# Changing a nanobody against a Pseudomonas DUF3203 protein

The surface covered by this nanobody lay on a DUF3203 domain-containing protein from Pseudomonas. It centred on a helix bearing glutamates and hydrophobic side chains, with loops on its flanks.

Target sequence: MSVAIDLEKGTCTIAANGTLNEVPIHRLSITTDENLRASVIRFDAWNAMLTEEEVETLLVAGAKDNRVNLAHDE

Starting nanobody: QVKLEESGGGLVQAGGSLRLSCAASERIFDVALMAWFRQAPGAEREFVAVIYSRSGSIYYADSVKGRFTISRDNAKVTVYLQMNNLKREDTAVYFCAVLERYYTGGQAKYKPYWGQGTQVTVSS

Here is the predicted structure of the unmutated complex.
Amino acid sequence: MSVAIDLEKGTCTIAANGTLNEVPIHRLSITTDENLRASVIRFDAWNAMLTEEEVETLLVAGAKDNRVNLAHDE
Amino acid sequence: QVKLEESGGGLVQAGGSLRLSCAASERIFDVALMAWFRQAPGAEREFVAVIYSRSGSIYYADSVKGRFTISRDNAKVTVYLQMNNLKREDTAVYFCAVLERYYTGGQAKYKPYWGQGTQVTVSS
């Protein structure tokens, strides 16, 4: 599952459910997936994993930061 | 309180050049990225250029690629935009952005800073 960020359009394209979905970045919320232990954007029933640079890019382009601290690994 | 101040805007003829500067009023300890955006009257703000601190990667909007160059001063929180071969469609208010990274409870958090903007007007 991957994303493609288009800063010029201000959109992020998410590959989910066998389709490409282009969404405005300012409508996105970055959250934390406890199972993946990663920053994600939630789309439909799926989470797209983000690298640190992708998180930073989305935030400067207007996405909301709803990430949370994770508990320690067992 | 940290503030960003842009300078270097103005009126220029098509084909001309300008160099924009943006400086923080205080040191920002950990900068994740620095960027330029612009907004023409009646339009949404659009991306121009970004430079990432950790990777050093640089990206430009297609409309400015080959004409604009982003750079930074690593010793200061200062970002520059060299604008060459300016066109009428480059007319806009240019905003610098700095994304600060800081840690709370061992987790990275981010704070965006924006300048107030500098007007660039390209005549003819």
């Amino acid at each position: 599952m991957s994303v493609a960020i288009d800063l010029e359009k201000g959109t992020c394209t998410i590959a989910a459910n066998g389709t490409l979905n282009e969404v405005p970045i300012h409508r996105l919320s970055i959250t934390t997936d406890e199972n993946l232990r990663a920053s994600v954007i939630r789309f439909d029933a799926w989470n797209a994993m983000l690298t640190e640079e992708e998180v930073e890019t989305l935030l400067v382009a207007g996405a909301k930061d709803n990430r949370v601290n994770l508990a320690h690994d067992e | 309180q940290v503030k960003l101040e842009e300078s270097g805007g103005g009126l220029v003829q098509a084909g001309g050049s300008l160099r924009l500067s943006c400086a923080a009023s205080e040191r920002i300890f950990d900068v994740a990225l620095m960027a330029w955006f612009r907004q023409a009257p009646g339009a949404e703000r659009e991306f121009v250029a970004v430079i990432y601190s950790r990777s050093g990667s640089i990206y430009y909007a297609d409309s400015v690629k080959g004409r604009f160059t982003i750079s930074r001063d690593n010793a200061k929180v200062t970002v520059y935009l060299q604008m060459n071969n300016l066109k009428r469609e480059d007319t806009a208010v240019y905003f610098c952005a700095v994304l600060e990274r800081y840690y709370t409870g061992g987790q990275a958090k981010y704070k965006p800073y924006w300048g107030q903007g500098t007007q660039v007007t390209v005549s003819s």

Residues are numbered sequentially along each chain, not by an antibody scheme. Every structure and every effect on binding here was a computer prediction, not a measurement.

At the start, the binder's CDR1 lay against target E56 and V60, and its CDR2 met target E52, E53 and T57. CDR3 reached from the helix to target R67 and N69, while the framework touched target L7 and E8. Each trial changed the binder's working design, the best so far, and was compared with it.

## Trial 1: R54M and L99Y

Checked in silico, R54M with L99Y looked like a large downgrade. In CDR2, R54 had formed a salt bridge with target E52, and in CDR3, L99 had rested against target E56. Methionine removed a charge and tyrosine added bulk, but the variant could not be placed reliably, so its contacts were unknown.

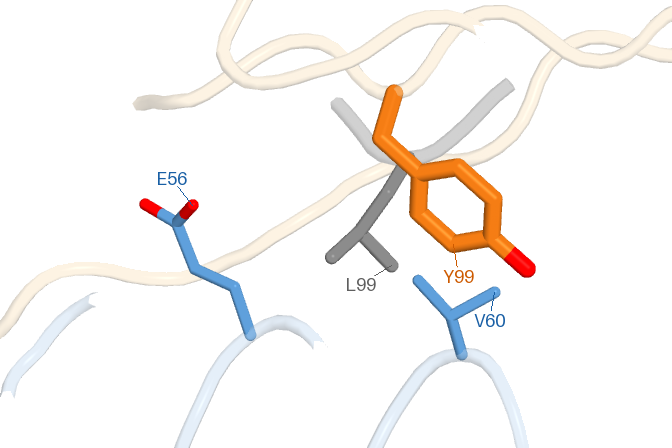
L99Y near target E56 and V60, with the old side chain gray, the new one orange and target residues blue. The close-ups each come from a single predicted structure, whose polar contacts are dashed; the description keeps to bonds found in a majority of the models.

## Trial 2: Y52Q and L99Y

With Y52Q and L99Y, affinity was expected to fall sharply. The binder's Y52, in CDR2, had leaned on target E53 and hydrogen-bonded to T57, and glutamine lacked its broad ring. No dependable complex emerged. Recurring in both losses, L99Y became a suspect, though it was never tested alone.

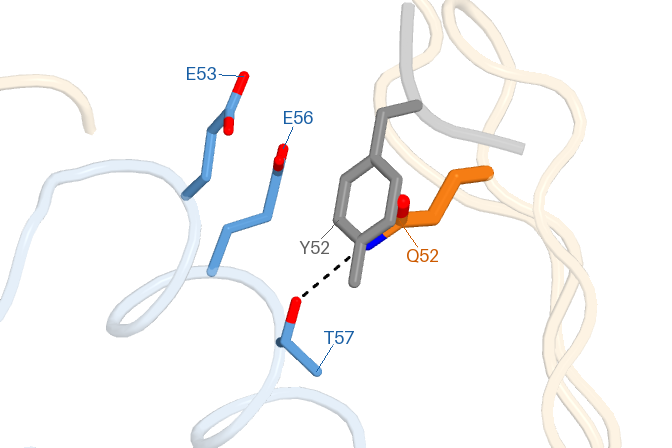
Y52Q with target E53, E56 and T57.

## Trial 3: R101K and Q107H

The predicted outcome of R101K and Q107H, both in CDR3, was no real change in binding. Lysine kept arginine's salt bridge to target E52 but lost the one to E56. Histidine stayed against target N69 and added a hydrogen bond to it, while binder S55 gained one to target E53. These shifts may have balanced out.

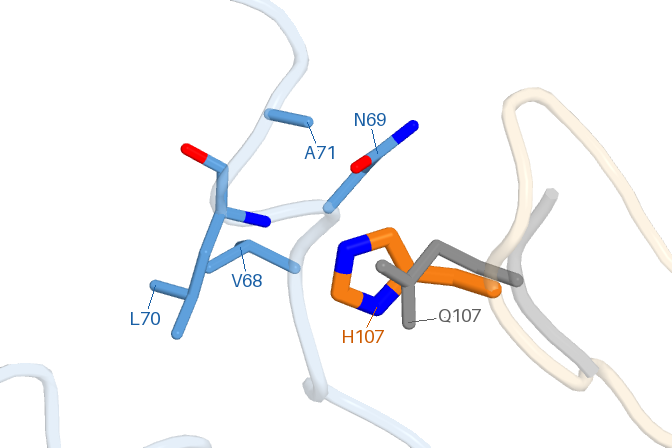
Q107H with target V68, N69, L70 and A71.

## Trial 4: L33Y and R54Y

The L33Y, R54Y variant was computed to bind far worse. In CDR1, L33 had fitted against target E56 and V60, where a ring may have been too large. Tyrosine also could not replace the salt bridge from R54 to target E52. With the binding mode unresolved, both explanations remained guesses.

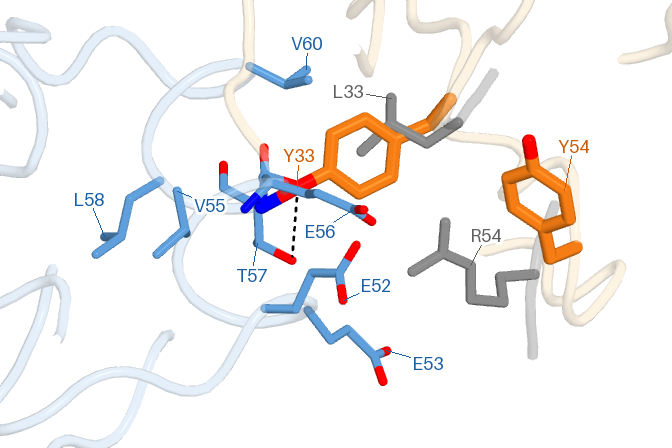
L33Y and R54Y along the target stretch from E52 to V60.

## Trial 5: Y52W and R101W

Modelled together, Y52W and R101W looked like a steep step down, and no trustworthy arrangement was found. Tryptophan lacked the hydroxyl that Y52 could offer target T57, and the charge that R101 had offered target E52 and E56. Crowding was also possible.

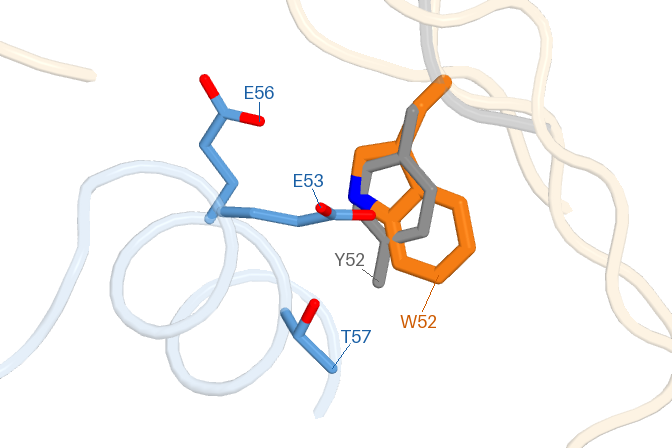
Y52W with target E53, E56 and T57.

## Trial 6: R101K and G105Y

Given R101K and G105Y, affinity was predicted to stay put. Lysine again paired with target E52 but not E56, and binder S55 again bonded to target E53. At CDR3 position 105, tyrosine only grazed target N69, as glycine had, so the ring apparently found little to do.

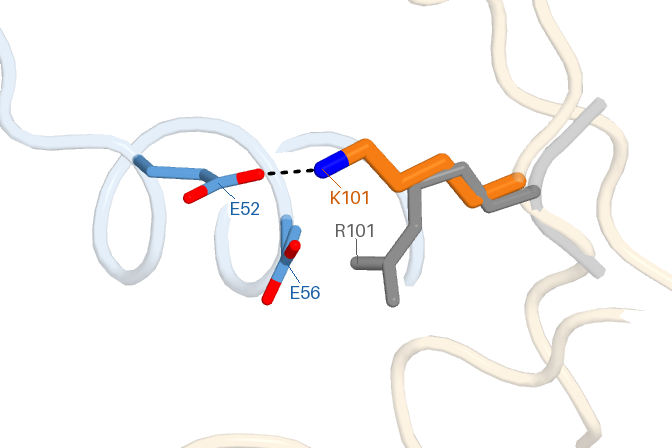
R101K with target E52 and E56.

## Trial 7: A35P and P112L

The computed outcome of A35P and P112L was a gain in binding, and both were carried into the working design. Neither old residue had made lasting contact. Now P35 in CDR1 and L112 in CDR3 both pressed on target V60, as did binder L99. Binder Y103 gained a hydrogen bond to target E52, while R101 lost its salt bridge there. Enclosing the hydrophobic valine plausibly helped, although neither change could be credited alone.

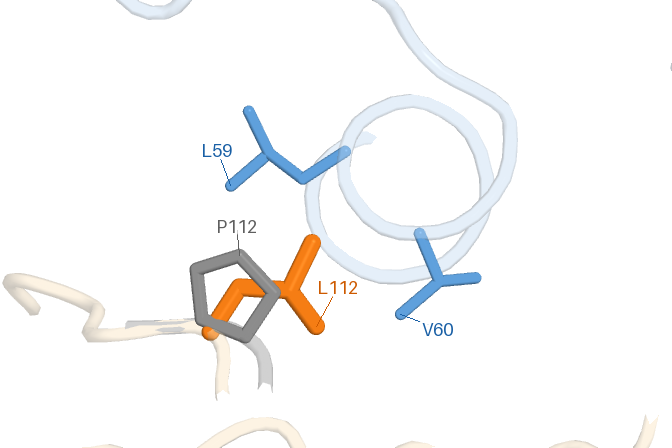
P112L with target L59 and V60.

## Trial 8: L99A and A108E

The L99A, A108E variant was predicted to bind much more weakly, and its position on the target was uncertain. Alanine removed most of the side chain that had covered target E56 and V60. In CDR3, A108 had made a backbone hydrogen bond to target R67, and glutamate brought a charge there, though toward a largely acidic site.

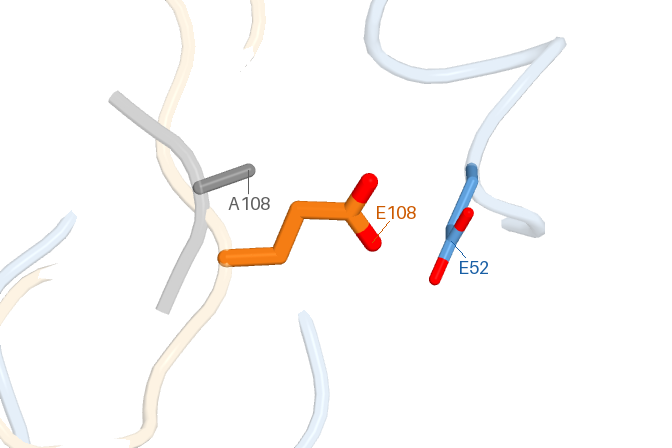
A108E with target E52.

## Trial 9: A32N and P35M

In silico, A32N with P35M looked like a major downgrade. These compact CDR1 residues had touched target E56 and V60, respectively. Larger replacements may not have fitted, but there was no credible complex to confirm this.

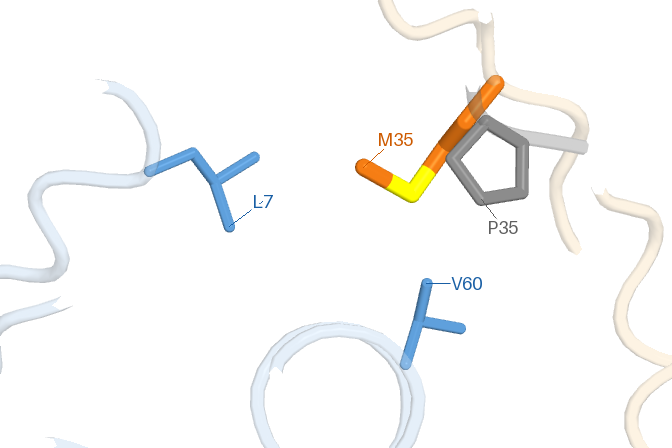
P35M with target L7 and V60.

## Trial 10: P35A and L112Y

With P35A and L112Y, affinity was expected to drop steeply. Alanine lost contact with target V60, and tyrosine lay against target L59 instead of V60. Binder L99 also left the valine, although framework F37 reached it. Dismantling that cluster probably explained the loss.

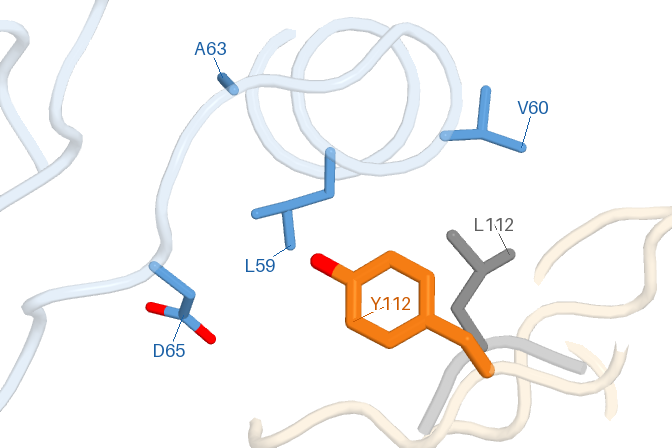
L112Y with target L59, V60, A63 and D65.

## Trial 11: R54D and L99M

The modelled outcome of R54D and L99M was essentially unchanged binding, but in a different pose. Binder D54 touched target E8 instead of pairing with E52, and M99 met target T57 instead of E56 and V60. The tie therefore said little about whether either change suited the original arrangement.

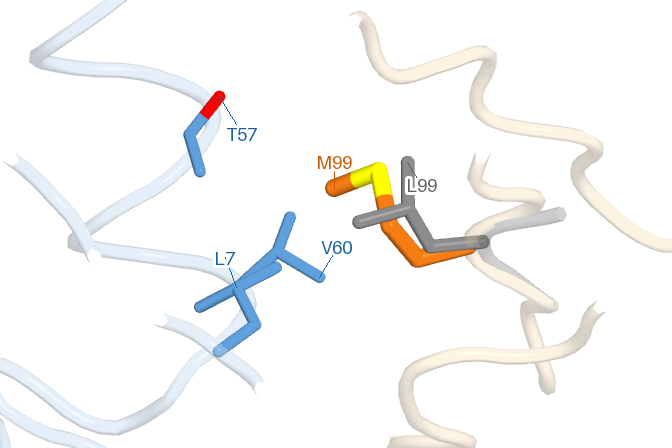
L99M with target L7, T57 and V60, the old binder laid onto the new pose.

## Trial 12: Y52E and T104S

The Y52E, T104S variant was computed to bind worse, also in another pose. The new glutamate gave up tyrosine's contacts with target E53 and T57 and lay by target L7 and E8, where like charges may have repelled. In CDR3, serine lost threonine's faint touch on target N69.

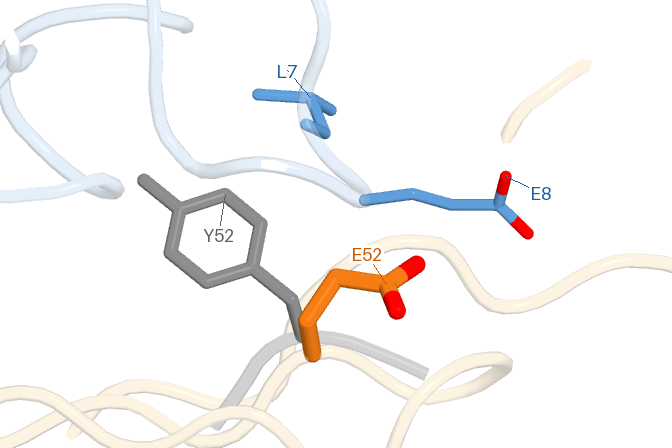
Y52E with target L7 and E8, the old binder laid onto the new pose.

## Trial 13: R54K and L99R

Checked computationally, R54K with L99R looked far weaker, with no reliable placement. Lysine preserved the charge that had paired with target E52. Arginine was the more drastic change: although target E56 was nearby, it put a charge where leucine had covered the hydrophobic V60.

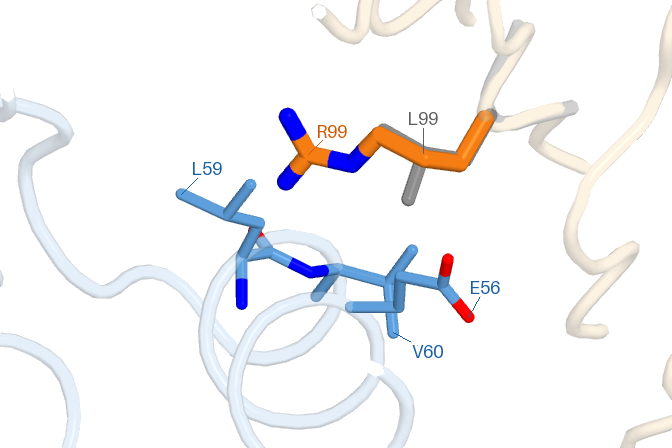
L99R with target E56, L59 and V60, the variant laid onto the earlier design's pose.

## Trial 14: Y103N and Q107T

After Y103N and Q107T, affinity was expected to hold steady. Asparagine lost tyrosine's hydrogen bond to target E52, but binder R101 regained its salt bridge there. Like glutamine, threonine bonded to target N69, and it also touched R67 and bonded to the V68 backbone. These polar contacts seemed interchangeable.

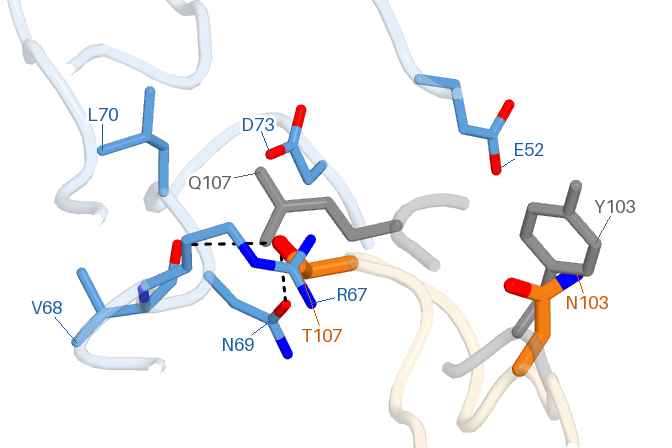
Q107T and Y103N with target E52, R67, V68 and N69.

## Trial 15: R54K and Y103K

The predicted outcome of R54K and Y103K was little difference in binding. K54 kept the salt bridge to target E52. K103 lost tyrosine's bond to that glutamate, and binder Q107 lost its bond to the target N69 backbone. Tolerance of R54K here pointed toward L99R as the problem in trial 13.

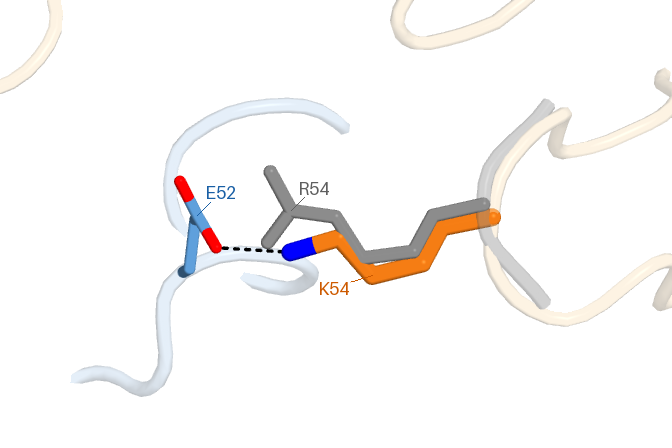
R54K with target E52.

## Trial 16: S55G and R101G

The S55G, R101G variant was modelled as binding worse, in an altered pose. S55 in CDR2 had only brushed target E53, whereas R101 had formed a salt bridge with E56. Neither glycine held a contact. Lost charge pairing or looser loops could have been responsible.

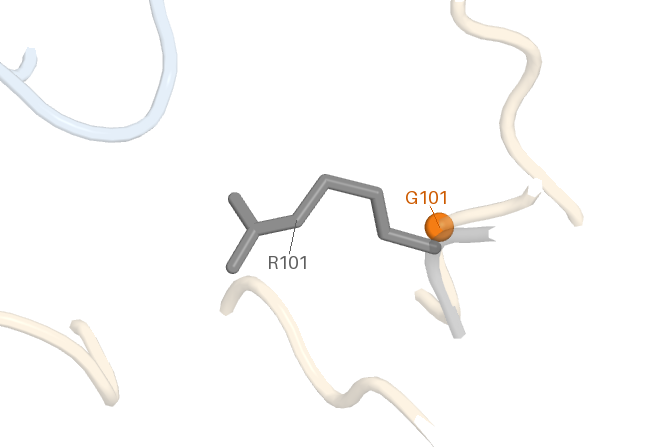
R101G, the old binder laid onto the new pose, with no target residue close enough to draw.

## Trial 17: L33I and L99I

In silico, L33I with L99I looked like a large downgrade. Both isoleucines still met target E56 and V60, and I99 added L59. Binder Y110 gained target V55, but L112 lost V60. Branching nearer the backbone may have disturbed the fit, though the contacts hardly explained so large a loss.

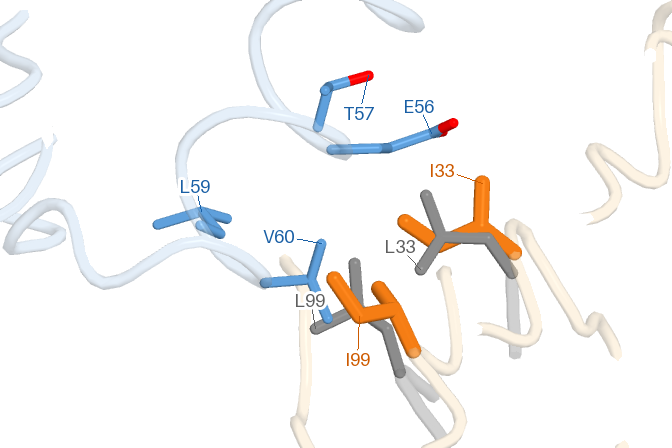
L33I and L99I with target E56, T57, L59 and V60.

## Trial 18: F29S and K109D

With F29S and K109D, affinity was predicted to increase, and both joined the working design. CDR1 position 29 had no lasting contact before or after. In CDR3, K109 had skimmed target R67 and N69, whereas aspartate hydrogen-bonded to N69. Binder T104 gained a backbone bond to target N69, while Q107 lost its bond to that residue's backbone. Removing a positive charge near target R67 may have helped, but the changes were not separated.

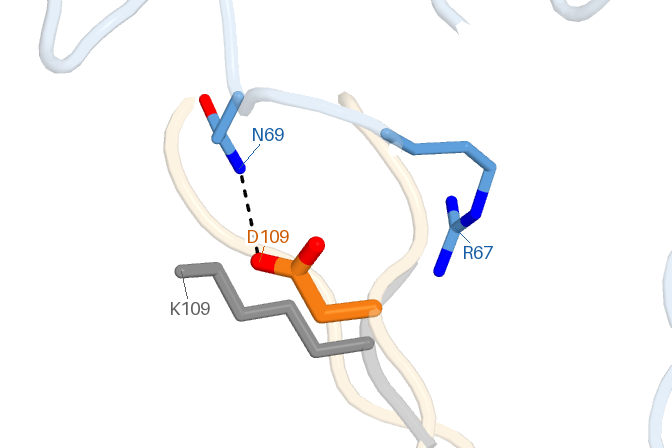
K109D with target R67 and N69.

## Trial 19: L33V and Y103K

The computed outcome of L33V and Y103K was a loss of binding. Valine still touched target E56 and V60, while lysine lost the bond to target E52. Binder Q107 also let go of target N69 and the L70 backbone. Since Y103K had been tolerated in trial 15, the shorter valine was the likelier cause.

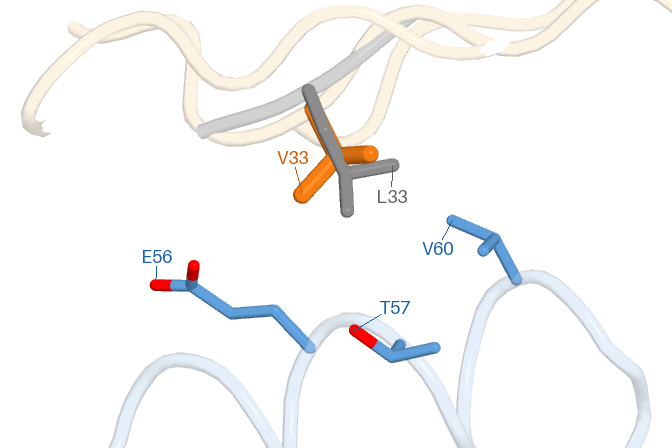
L33V with target E56, T57 and V60.

## The resulting design

The best design came from trial 18 and carried F29S, A35P, K109D and P112L. It was predicted to bind far better than the start, with moderate confidence in the interface.

Final sequence: QVKLEESGGGLVQAGGSLRLSCAASERISDVALMPWFRQAPGAEREFVAVIYSRSGSIYYADSVKGRFTISRDNAKVTVYLQMNNLKREDTAVYFCAVLERYYTGGQADYKLYWGQGTQVTVSS

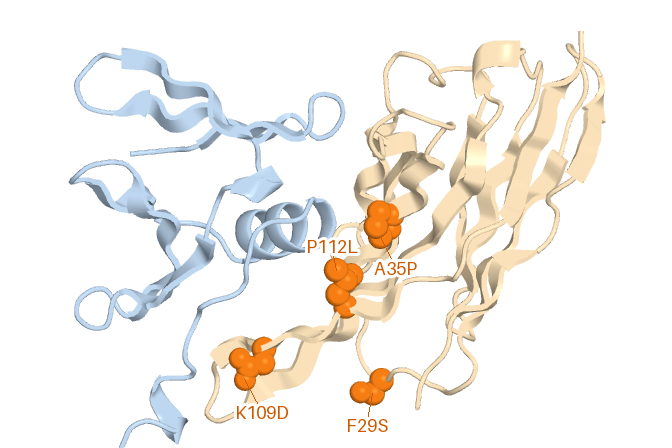
The final complex, with the target pale blue, the binder pale orange and side chains that differ from the start as orange spheres.

## What this target wants

The predictions favored a close hydrophobic fit around target V60, supplied by binder L33, P35, L99 and L112. Shape seemed to matter, since even variants with isoleucine or valine in place of leucine fared worse.

Along the helix's acidic face, they favored arginine or lysine at binder positions 54 and 101, toward target E52 and E56, and tyrosine at binder position 52, against target E53 and T57. Binder Y110 also met target E56, L59 and R67, but was never varied. Near target R67 and N69, polar CDR3 residues were favored, with latitude at position 107 and an aspartate at 109 in the best design.

The predictions argued against bulky or charged replacements around target V60, against shrinking binder L99, and against stripping the positive charge from binder position 101. Because all changes came in pairs, these single-position preferences remained inferences.